# Substitutions in an antibody Fv against a DUF2442 protein

The target is a bacterial DUF2442 domain-containing protein.

Target sequence: MFLHITAARYIDNYKVEVQFNNGRKGIADLAEVIKGPIFETLTDKNYFLLLKIDPDLETITWPNGIDIAPEYVYFQAFKNDPQLQDQFKTWGYVF

Starting Fv, numbered sequentially along each chain: VH: QVQLVQSGAEVKKPGASVKVSCKASGYTLTGSAMHWVRQAPGQGLEWMGYIRPAYGKAKYNEKFRGKATMTSDTSASTAYMELSSLRSDDTAVYYCARSTYSHLALDYWGQGTTVTVSS VL: DIVMTQSPSTLSASVGDRVTITCKASQDVYKLLAWYQQKPGKAPKLLISDANKLESGVPSRFSGSGSGTEFTLTISSLQPDDFATYFCQQIAFLPFTFGQGTKLEIK

Backbone model:
């Protein structure tokens, strides 16, 4: 099953409350990826909070069209869930 | 030494289609976005959309949705834009231009491809 | 769509002059604004990104400022190579709209 984000809401800083097509809901802290070189334009929190769900990509996007992989958001929302660690290894997010 | 080289000028009749190519060198195509910008004779610049070759996904200016189709071939380091159902008001110079993902400013441009639509 | 309005539309100036071109956005575009130079028959060339970041290889006589809805491009001492048309572009909201252009002519 391809993972999709069905809803997203800005919390504060770089945290987003997200809902996935598998029925799970959680809070993803995106600070680490947003402060990296690929997402430099999103570091302004007043711009970051303008995120929306793109109906075509079914993931978080910003008004300039930058998006983020649903799998990475899922990892950040549930990184401490022991039942998901094998999945995160498969996606390459954990050792 | 980033370079974008576009295919040559085209003369088309109304109702035809045209596919413009943009060959990139001096960087890896999948590390950036490729935009298309048009300039009608004597007019300003108009952003048409971009493609992200790493994902094969495009974002369009809604004005050009259904008119323009943006694709890429990463093995050939080439981006494409196809215009369908050409009309005389599609006569313009069409540029490809690159951006990084971090700043969507257009730091390198192709030389432009003139598309002329006349009966 | 965000409307980008440049002023003036045409500007006549002499070599050595200080020139200022303005760009107004119909809504807040933060600092997500670029400036381009275009000479007749040529592709545009990026001068400035993020309102005030000078692109590599662009002469230091070019500078940009502003945020939100008002932006300026300044050429501190105009050179013969600077006679061209200048465009601003907002890159905050799709579609990434350009200003109508400012033609800088030799006086």
């Amino acid at each position: 099953m391809f993972l999709h984000i069905t809803a997203a809401r800005y919390i504060d800083n770089y945290k987003v409350e997200v809902q996935f097509n598998n029925g799970r809901k959680g809070i993803a802290d995106l600070a680490e990826v947003i402060k990296g070189p690929i997402f430099e334009t999103l570091t302004d929190k007043n711009y970051f909070l303008l995120l929306k769900i793109d109906p075509d990509l079914e993931t978080i996007t910003w008004p300039n069209g930058i998006d983020i992989a649903p799998e990475y958001v899922y990892f950040q929302a549930f990184k401490n869930d022991p039942q998901l660690q094998d999945q995160f290894k498969t996606w390459g997010y954990v050792f | 030494q980033v370079q974008l080289v576009q295919s040559g000028a085209e003369v088309k009749k109304p109702g035809a289609s045209v596919k413009v190519s943009c060959k990139a060198s001096g960087y890896t195509l999948t590390g950036s976005a490729m935009h298309w910008v048009r300039q009608a004779p004597g007019q300003g610049l108009e952003w048409m959309g971009y493609i992200r070759p790493a994902y094969g996904k495009a974002k369009y200016n809604e004005k050009f949705r259904g008119k323009a189709t943006m694709t890429s071939d990463t093995s050939a380091s080439t981006a494409y834009m196809e215009l369908s159902s050409l009309r005389s008001d599609d006569t313009a110079v069409y540029y490809c231009a690159r951006s990084t993902y971090s700043h969507l400013a257009l730091d390198y441009w192709g030389q432009g491809t003139t598309v002329t639509v006349s009966s | 769509d965000i409307v980008m309005t440049q002023s003036p539309s045409t500007l006549s100036a002499s070599v050595g002059d200080r020139v200022t071109i303005t760009c107004k956005a119909s809504q807040d575009v933060y600092k997500l604004l670029a400036w381009y130079q275009q000479k007749p028959g040529k592709a545009p060339k990026l001068l400035i990104s993020d309102a005030n970041k000078l692109e590599s290889g662009v002469p230091s006589r070019f500078s940009g400022s502003g945020s939100g809805t008002e932006f300026t491009l300044t050429i501190s001492s105009l050179q013969p190579d600077d006679f061209a048309t200048y465009f601003c572009q907002q890159i905050a909201f799709l579609p990434f709209t350009f200003g109508q252009g400012t033609k800088l002519e030799i006086k």

All structures and outcomes described here are computed predictions, and none has been measured experimentally.

## 1. Light F93L

Light F93L is expected to reduce affinity relative to the starting Fv, our initial baseline. In CDR-L3, light F93 rests against target L50 and P63. Leucine is also hydrophobic, but may cover this patch less well than a broad aromatic ring. The variant has no reliable bound structure, so that remains an inference.

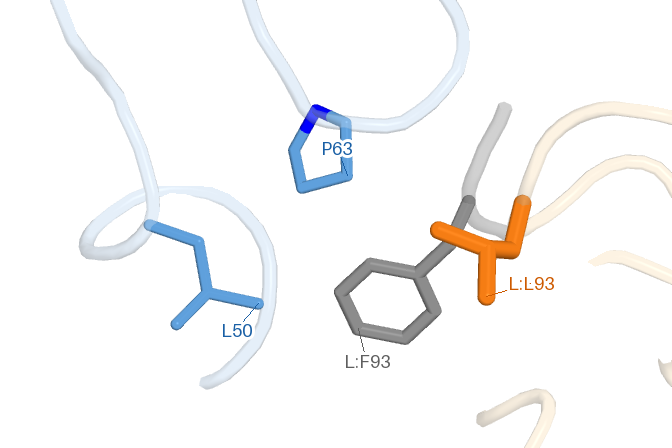
Light F93L near target L50 and P63, with the old side chain in gray, the new one in orange and target residues in blue. Throughout, dashed lines are the polar contacts of just the one model drawn; the text follows the consensus of the predictions, so the two can differ.

## 2. Light Y30L/L32S/F93V

With light Y30L/L32S/F93V, computed binding goes down. In the baseline's CDR-L1, light Y30 lies against target N46, Y47 and L50, and light L32 against target T41 and Y47. Shrinking both along with light F93 probably removes useful packing surface. The new contacts are uncertain, and the loss cannot be assigned to one substitution.

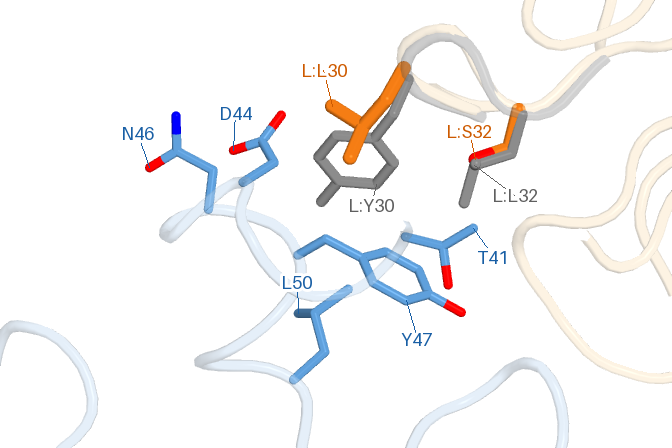
Light Y30L/L32S laid onto the baseline pose, beside target T41, D44, N46, Y47 and L50.

## 3. Heavy Y50L/S102R and light Y30L

Heavy Y50L/S102R with light Y30L reduces predicted binding. Heavy Y50 in CDR-H2 only grazes target N64 and G65, while heavy S102 in CDR-H3 brushes target P37, E40 and T41. Arginine could in principle pair with that glutamate, but there is no dependable pose to support this. Its bulk, or the loss of either tyrosine ring, may be responsible.

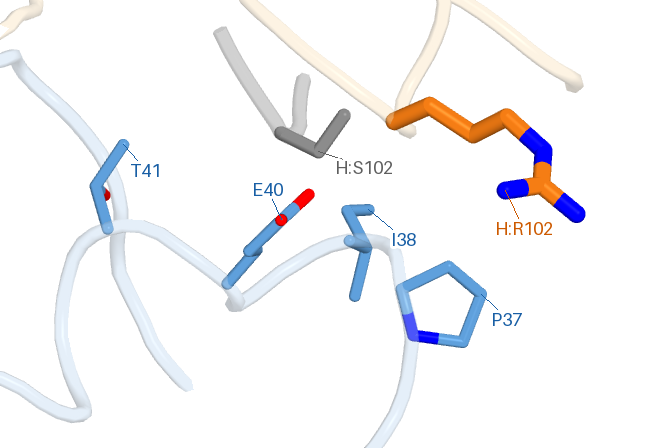
Heavy S102R with target P37, I38, E40 and T41.

## 4. Heavy Y101N

Heavy Y101N leaves predicted binding essentially unchanged. This CDR-H3 residue sits against target I38 as either tyrosine or the smaller, polar asparagine. The ring therefore seems to add little in this background. The baseline keeps its tyrosine.

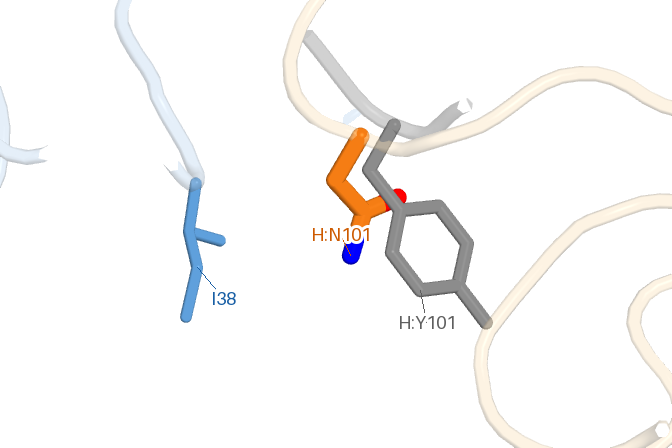
Heavy Y101N beside target I38.

## 5. Heavy S102Q

After heavy S102Q, computed binding stays about level. Where serine makes only glancing contact, glutamine leans on target P37, and its backbone hydrogen-bonds to the backbone of target T41. The cost of ordering a longer side chain may offset these interactions. The substitution is not carried forward.

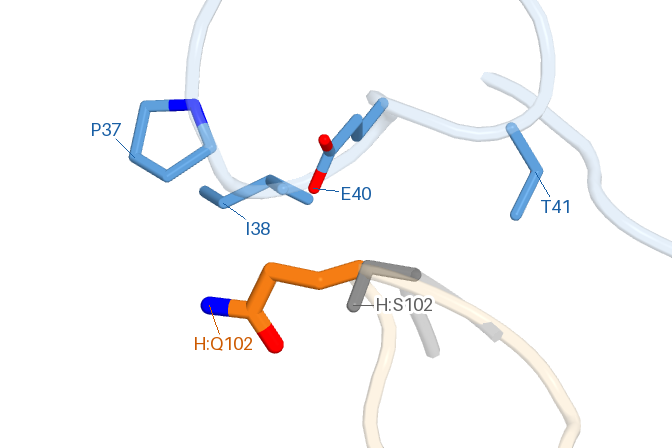
Heavy S102Q among target P37, I38, E40 and T41.

## 6. Light L94K

Light L94K is expected to have little effect on affinity. Light L94 in CDR-L3 forms a main-chain hydrogen bond with target P63 and packs against target N64. With lysine, a bond to the P63 backbone remains and the packing disappears, while heavy Y55 gains contact with target L57. These changes may balance, and the baseline stays as it is.

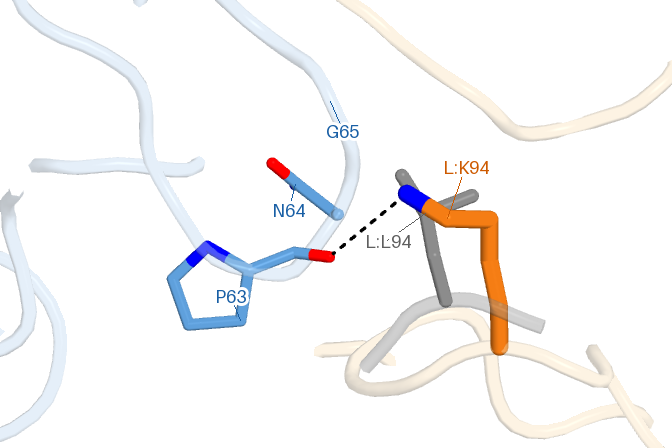
Light L94K next to target P63, N64 and G65.

## 7. Heavy S102G

With heavy S102G, predicted binding is improved. The serine's marginal contacts give way to a hydrogen bond between the glycine backbone and that of target I38. Glycine has no side chain and can adopt backbone angles that other residues disfavor, which may let CDR-H3 settle more closely against the target. This design becomes the baseline.

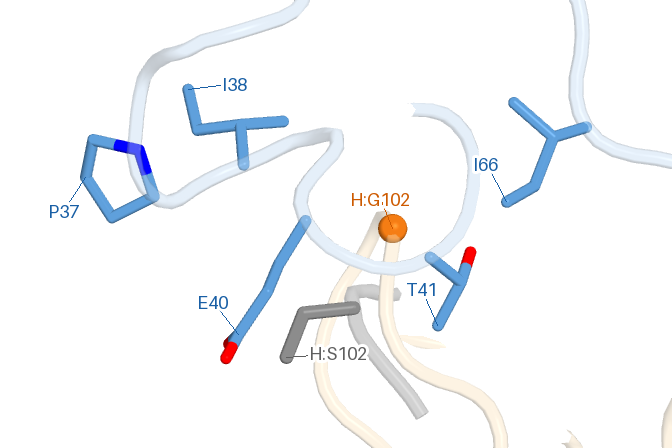
Heavy S102G with target P37, I38, E40, T41 and I66.

## 8. Heavy K57R

Heavy K57R makes no appreciable difference to computed binding. In CDR-H2, lysine only skims target D56 and L57, whereas arginine forms a salt bridge with target D67. However, heavy K59 loses its salt bridge to target D54, and heavy Y50 its hydrogen bond to the target G65 backbone. The gain and losses plausibly cancel, and arginine is not adopted.

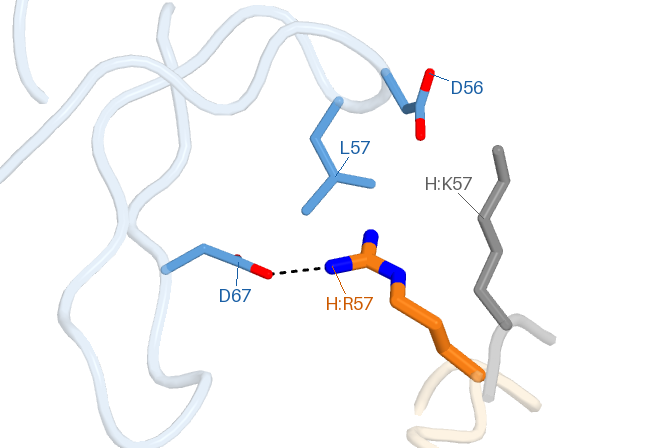
Heavy K57R near target D56, L57 and D67.

## 9. Heavy L104N

Heavy L104N is expected to reduce affinity sharply. Heavy L104 in CDR-H3 fits against N64 and I66 in a target loop. Asparagine is similar in size, but its polar amide is a poor partner for isoleucine and costly to bury without hydrogen bonds. The variant cannot be placed confidently, but the result suggests that this site needs a nonpolar side chain.

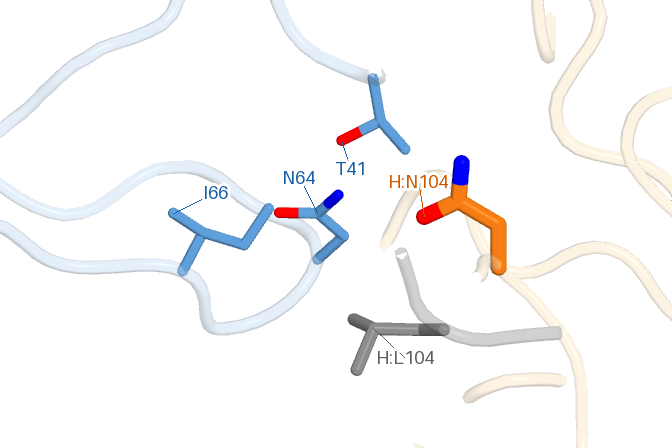
Heavy L104N beside target T41, N64 and I66.

## 10. Heavy K59S/L104N and light Y30L

Combining heavy K59S/L104N with light Y30L sends computed binding far down. Serine cannot reproduce the salt bridge from heavy K59 in CDR-H2 to D54 on a target strand, and light 30 loses the ring that meets the helical target residues N46, Y47 and L50. No trustworthy pose emerges. Since heavy L104N alone causes a large drop, we learn little about the other two substitutions.

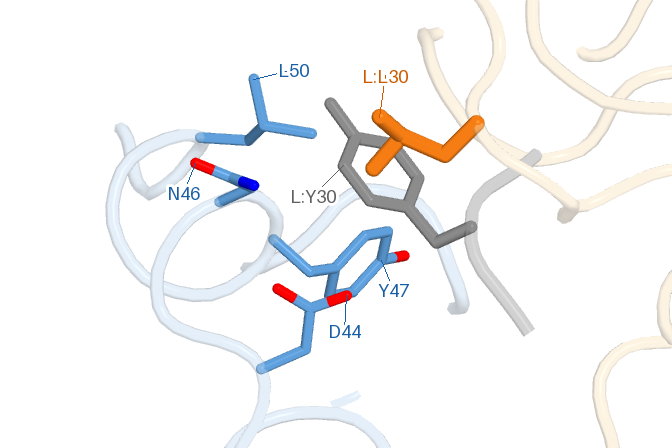
Light Y30L with target D44, N46, Y47 and L50.

## 11. Heavy G102R/L104K and light I91L

For heavy G102R/L104K with light I91L, predicted binding is reduced. Heavy R102 trades glycine's bond with target I38 for a hydrogen bond to the target G65 backbone and a salt bridge with D67. Heavy K104 pairs with target E40 instead of packing against N64 and I66, and heavy Y50 loses its bond to target G65. Light 91 in CDR-L3 hardly reaches target N64 either way.

Charged groups must shed water to pair up, so the new salt bridges may not repay the lost packing.

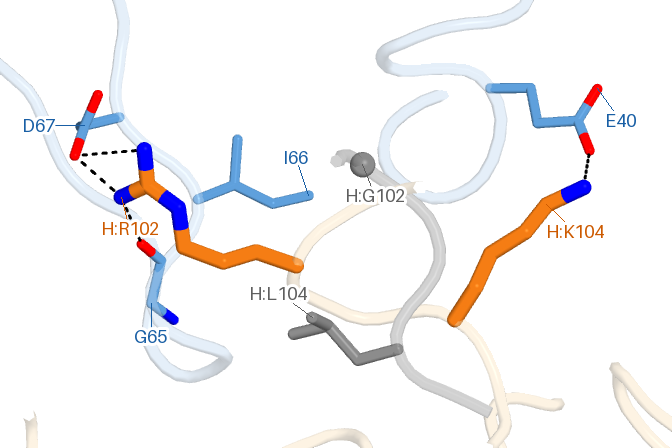
Heavy G102R/L104K near target E40, G65, I66 and D67, with the baseline binder laid onto the new pose.

## 12. Heavy G102L

Heavy G102L greatly reduces predicted binding. The complex is too uncertain to tell whether the backbone bond with target I38 survives. Size alone is an incomplete explanation, since glutamine performs about as well as serine here. Perhaps branched, nonpolar leucine is harder to accommodate than flexible, polar glutamine, in addition to lacking glycine's backbone freedom.

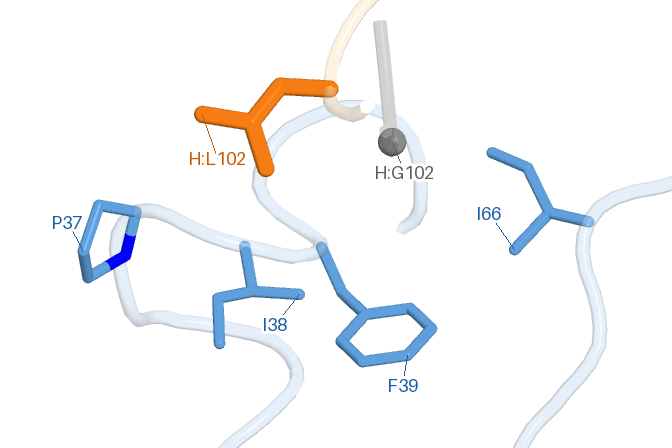
Heavy G102L among target P37, I38, F39 and I66.

## 13. Heavy L29I/L104F and light L32M

Heavy L29I/L104F with light L32M is expected to enhance affinity. Heavy F104 keeps leucine's partners, target N64 and I66, and offers them a broader nonpolar face. Light M32 still rests on target Y47 but gives up the packing against T41. Heavy 29 in CDR-H1 has no consistent target contact before or after.

Phenylalanine is a plausible contributor, although this comparison cannot separate the three substitutions. All of them enter the baseline.

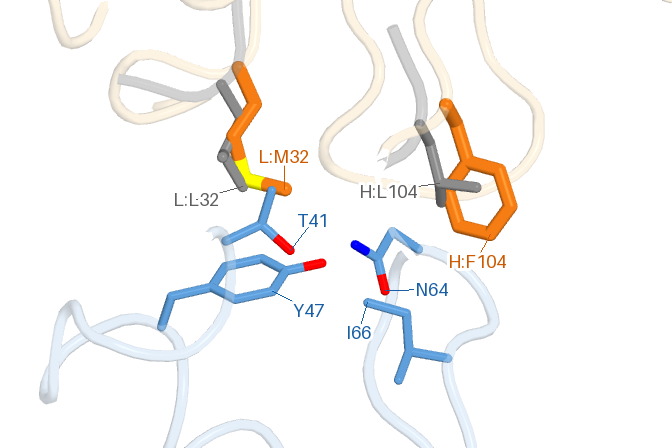
Light L32M and heavy L104F with target T41, Y47, N64 and I66.

## 14. Heavy K57I

With heavy K57I, computed binding goes up. Lysine scarcely meets target L57, whereas isoleucine packs against it. A hydrophobic side chain seems to suit this leucine better than a charged one, which also fits the lack of gain from arginine. Heavy I57 is carried forward in the new baseline.

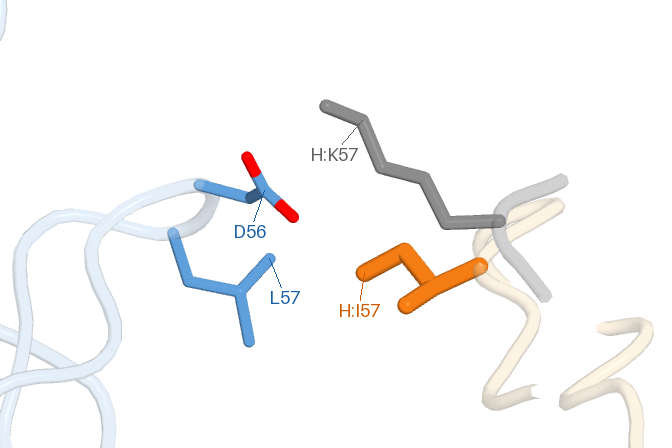
Heavy K57I beside target D56 and L57.

## 15. Heavy G102H and light Y30R/L94I

Heavy G102H with light Y30R/L94I lowers computed binding steeply. Light R30 packs against target D44 and forms a salt bridge with it, abandoning N46, Y47 and L50. Heavy H102 touches target I38 but lacks the backbone bond to T41 that glycine makes in this baseline. Neighboring heavy Y101 loses its packing against target I66 and its hydrogen bonds to the G65 and D67 backbones.

Light I94 preserves leucine's contacts, so the other two substitutions are the likelier causes.

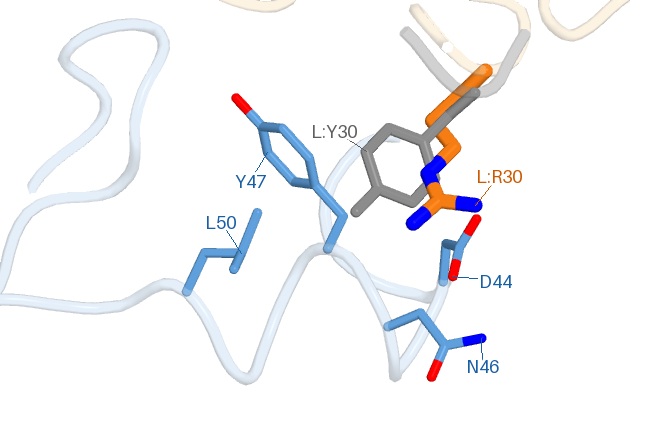
Light Y30R near target D44, N46, Y47 and L50.

## 16. Heavy F104L

The reversion heavy F104L is expected to reduce affinity. Leucine retains contact with target N64 but no longer packs against I66. Elsewhere, heavy Y101 loses its bond to the target G65 backbone, and light Y30 its contact with target L50. This design isolates one substitution from design 13 and favors phenylalanine in the present background, perhaps because the larger ring also steadies surrounding contacts.

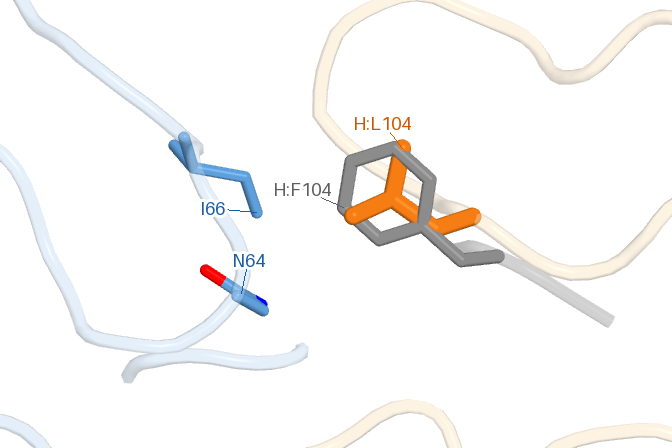
Heavy F104L with target N64 and I66.

## 17. Heavy Y50F/G102A and light L94W

For heavy Y50F/G102A with light L94W, predicted binding is greatly reduced. Light W94 merely brushes target P63, losing leucine's main-chain bond there and its packing against N64. Heavy F50, lacking the hydroxyl, has no persistent target contact. Heavy A102 keeps the backbone bond to target T41 and adds packing against I38.

Elsewhere, heavy R52 gains a bond to the target G65 backbone as heavy Y101 loses one, heavy Y55 engages target L57 and D67, and light Y30 leaves target L50. Bulky tryptophan may shift the interface, but the contacts do not single out a cause.

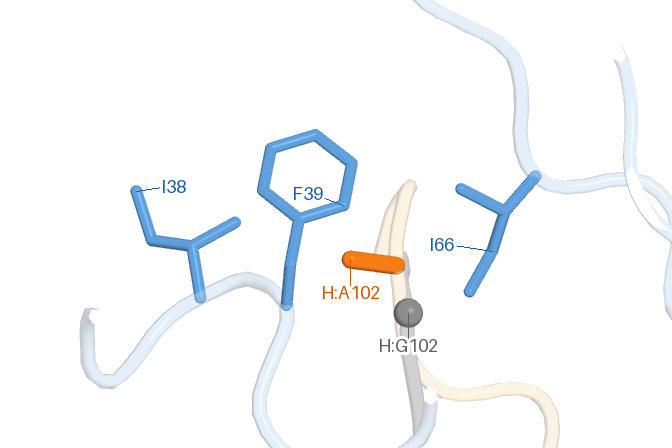
Heavy G102A beside target I38, F39 and I66.

## What the predictions favor

The best design overall is design 14, which carries heavy L29I/K57I/S102G/L104F and light L32M. Its predicted binding is far better than that of the starting Fv, and its interface is modelled with moderate confidence.

Final sequence: VH: QVQLVQSGAEVKKPGASVKVSCKASGYTITGSAMHWVRQAPGQGLEWMGYIRPAYGIAKYNEKFRGKATMTSDTSASTAYMELSSLRSDDTAVYYCARSTYGHFALDYWGQGTTVTVSS VL: DIVMTQSPSTLSASVGDRVTITCKASQDVYKMLAWYQQKPGKAPKLLISDANKLESGVPSRFSGSGSGTEFTLTISSLQPDDFATYFCQQIAFLPFTFGQGTKLEIK

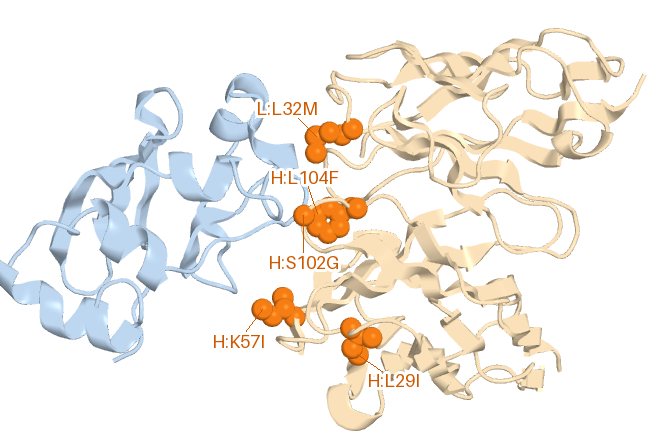
The final complex, with the target in pale blue, the binder in pale orange and side chains that differ from the start as orange spheres.

In CDR-H3, the predictions favor a large hydrophobic residue at heavy 104 against target N64 and I66, with phenylalanine the best of those tried. They prefer glycine at heavy 102, whose backbone bonds to target T41, a residue that heavy H103 also contacts. Heavy Y101 engages target G65, I66 and D67 in the final model, although asparagine is tolerated in the starting background.

In CDR-H2, they favor nonpolar isoleucine at heavy 57 against target L57. Positively charged heavy R52 and K59 pair with target D67 and D54 respectively, though neither is tested alone.

On the light chain, the favored design places aromatic Y30 against target N46, Y47 and L50, nonpolar M32 against target Y47, and aromatic F93 against target L50 and P63. Of these, only light F93 is supported by a single substitution. Light A92 makes backbone hydrogen bonds to target Y47 and N64, and light L94 to target P63, while light L94 and F96 pack against target N64.

The predictions argue against asparagine at heavy 104 and leucine at heavy 102 or light 93. Less directly, the combined designs caution against replacing light Y30, putting tryptophan at light 94, or giving up established packing to gain a salt bridge.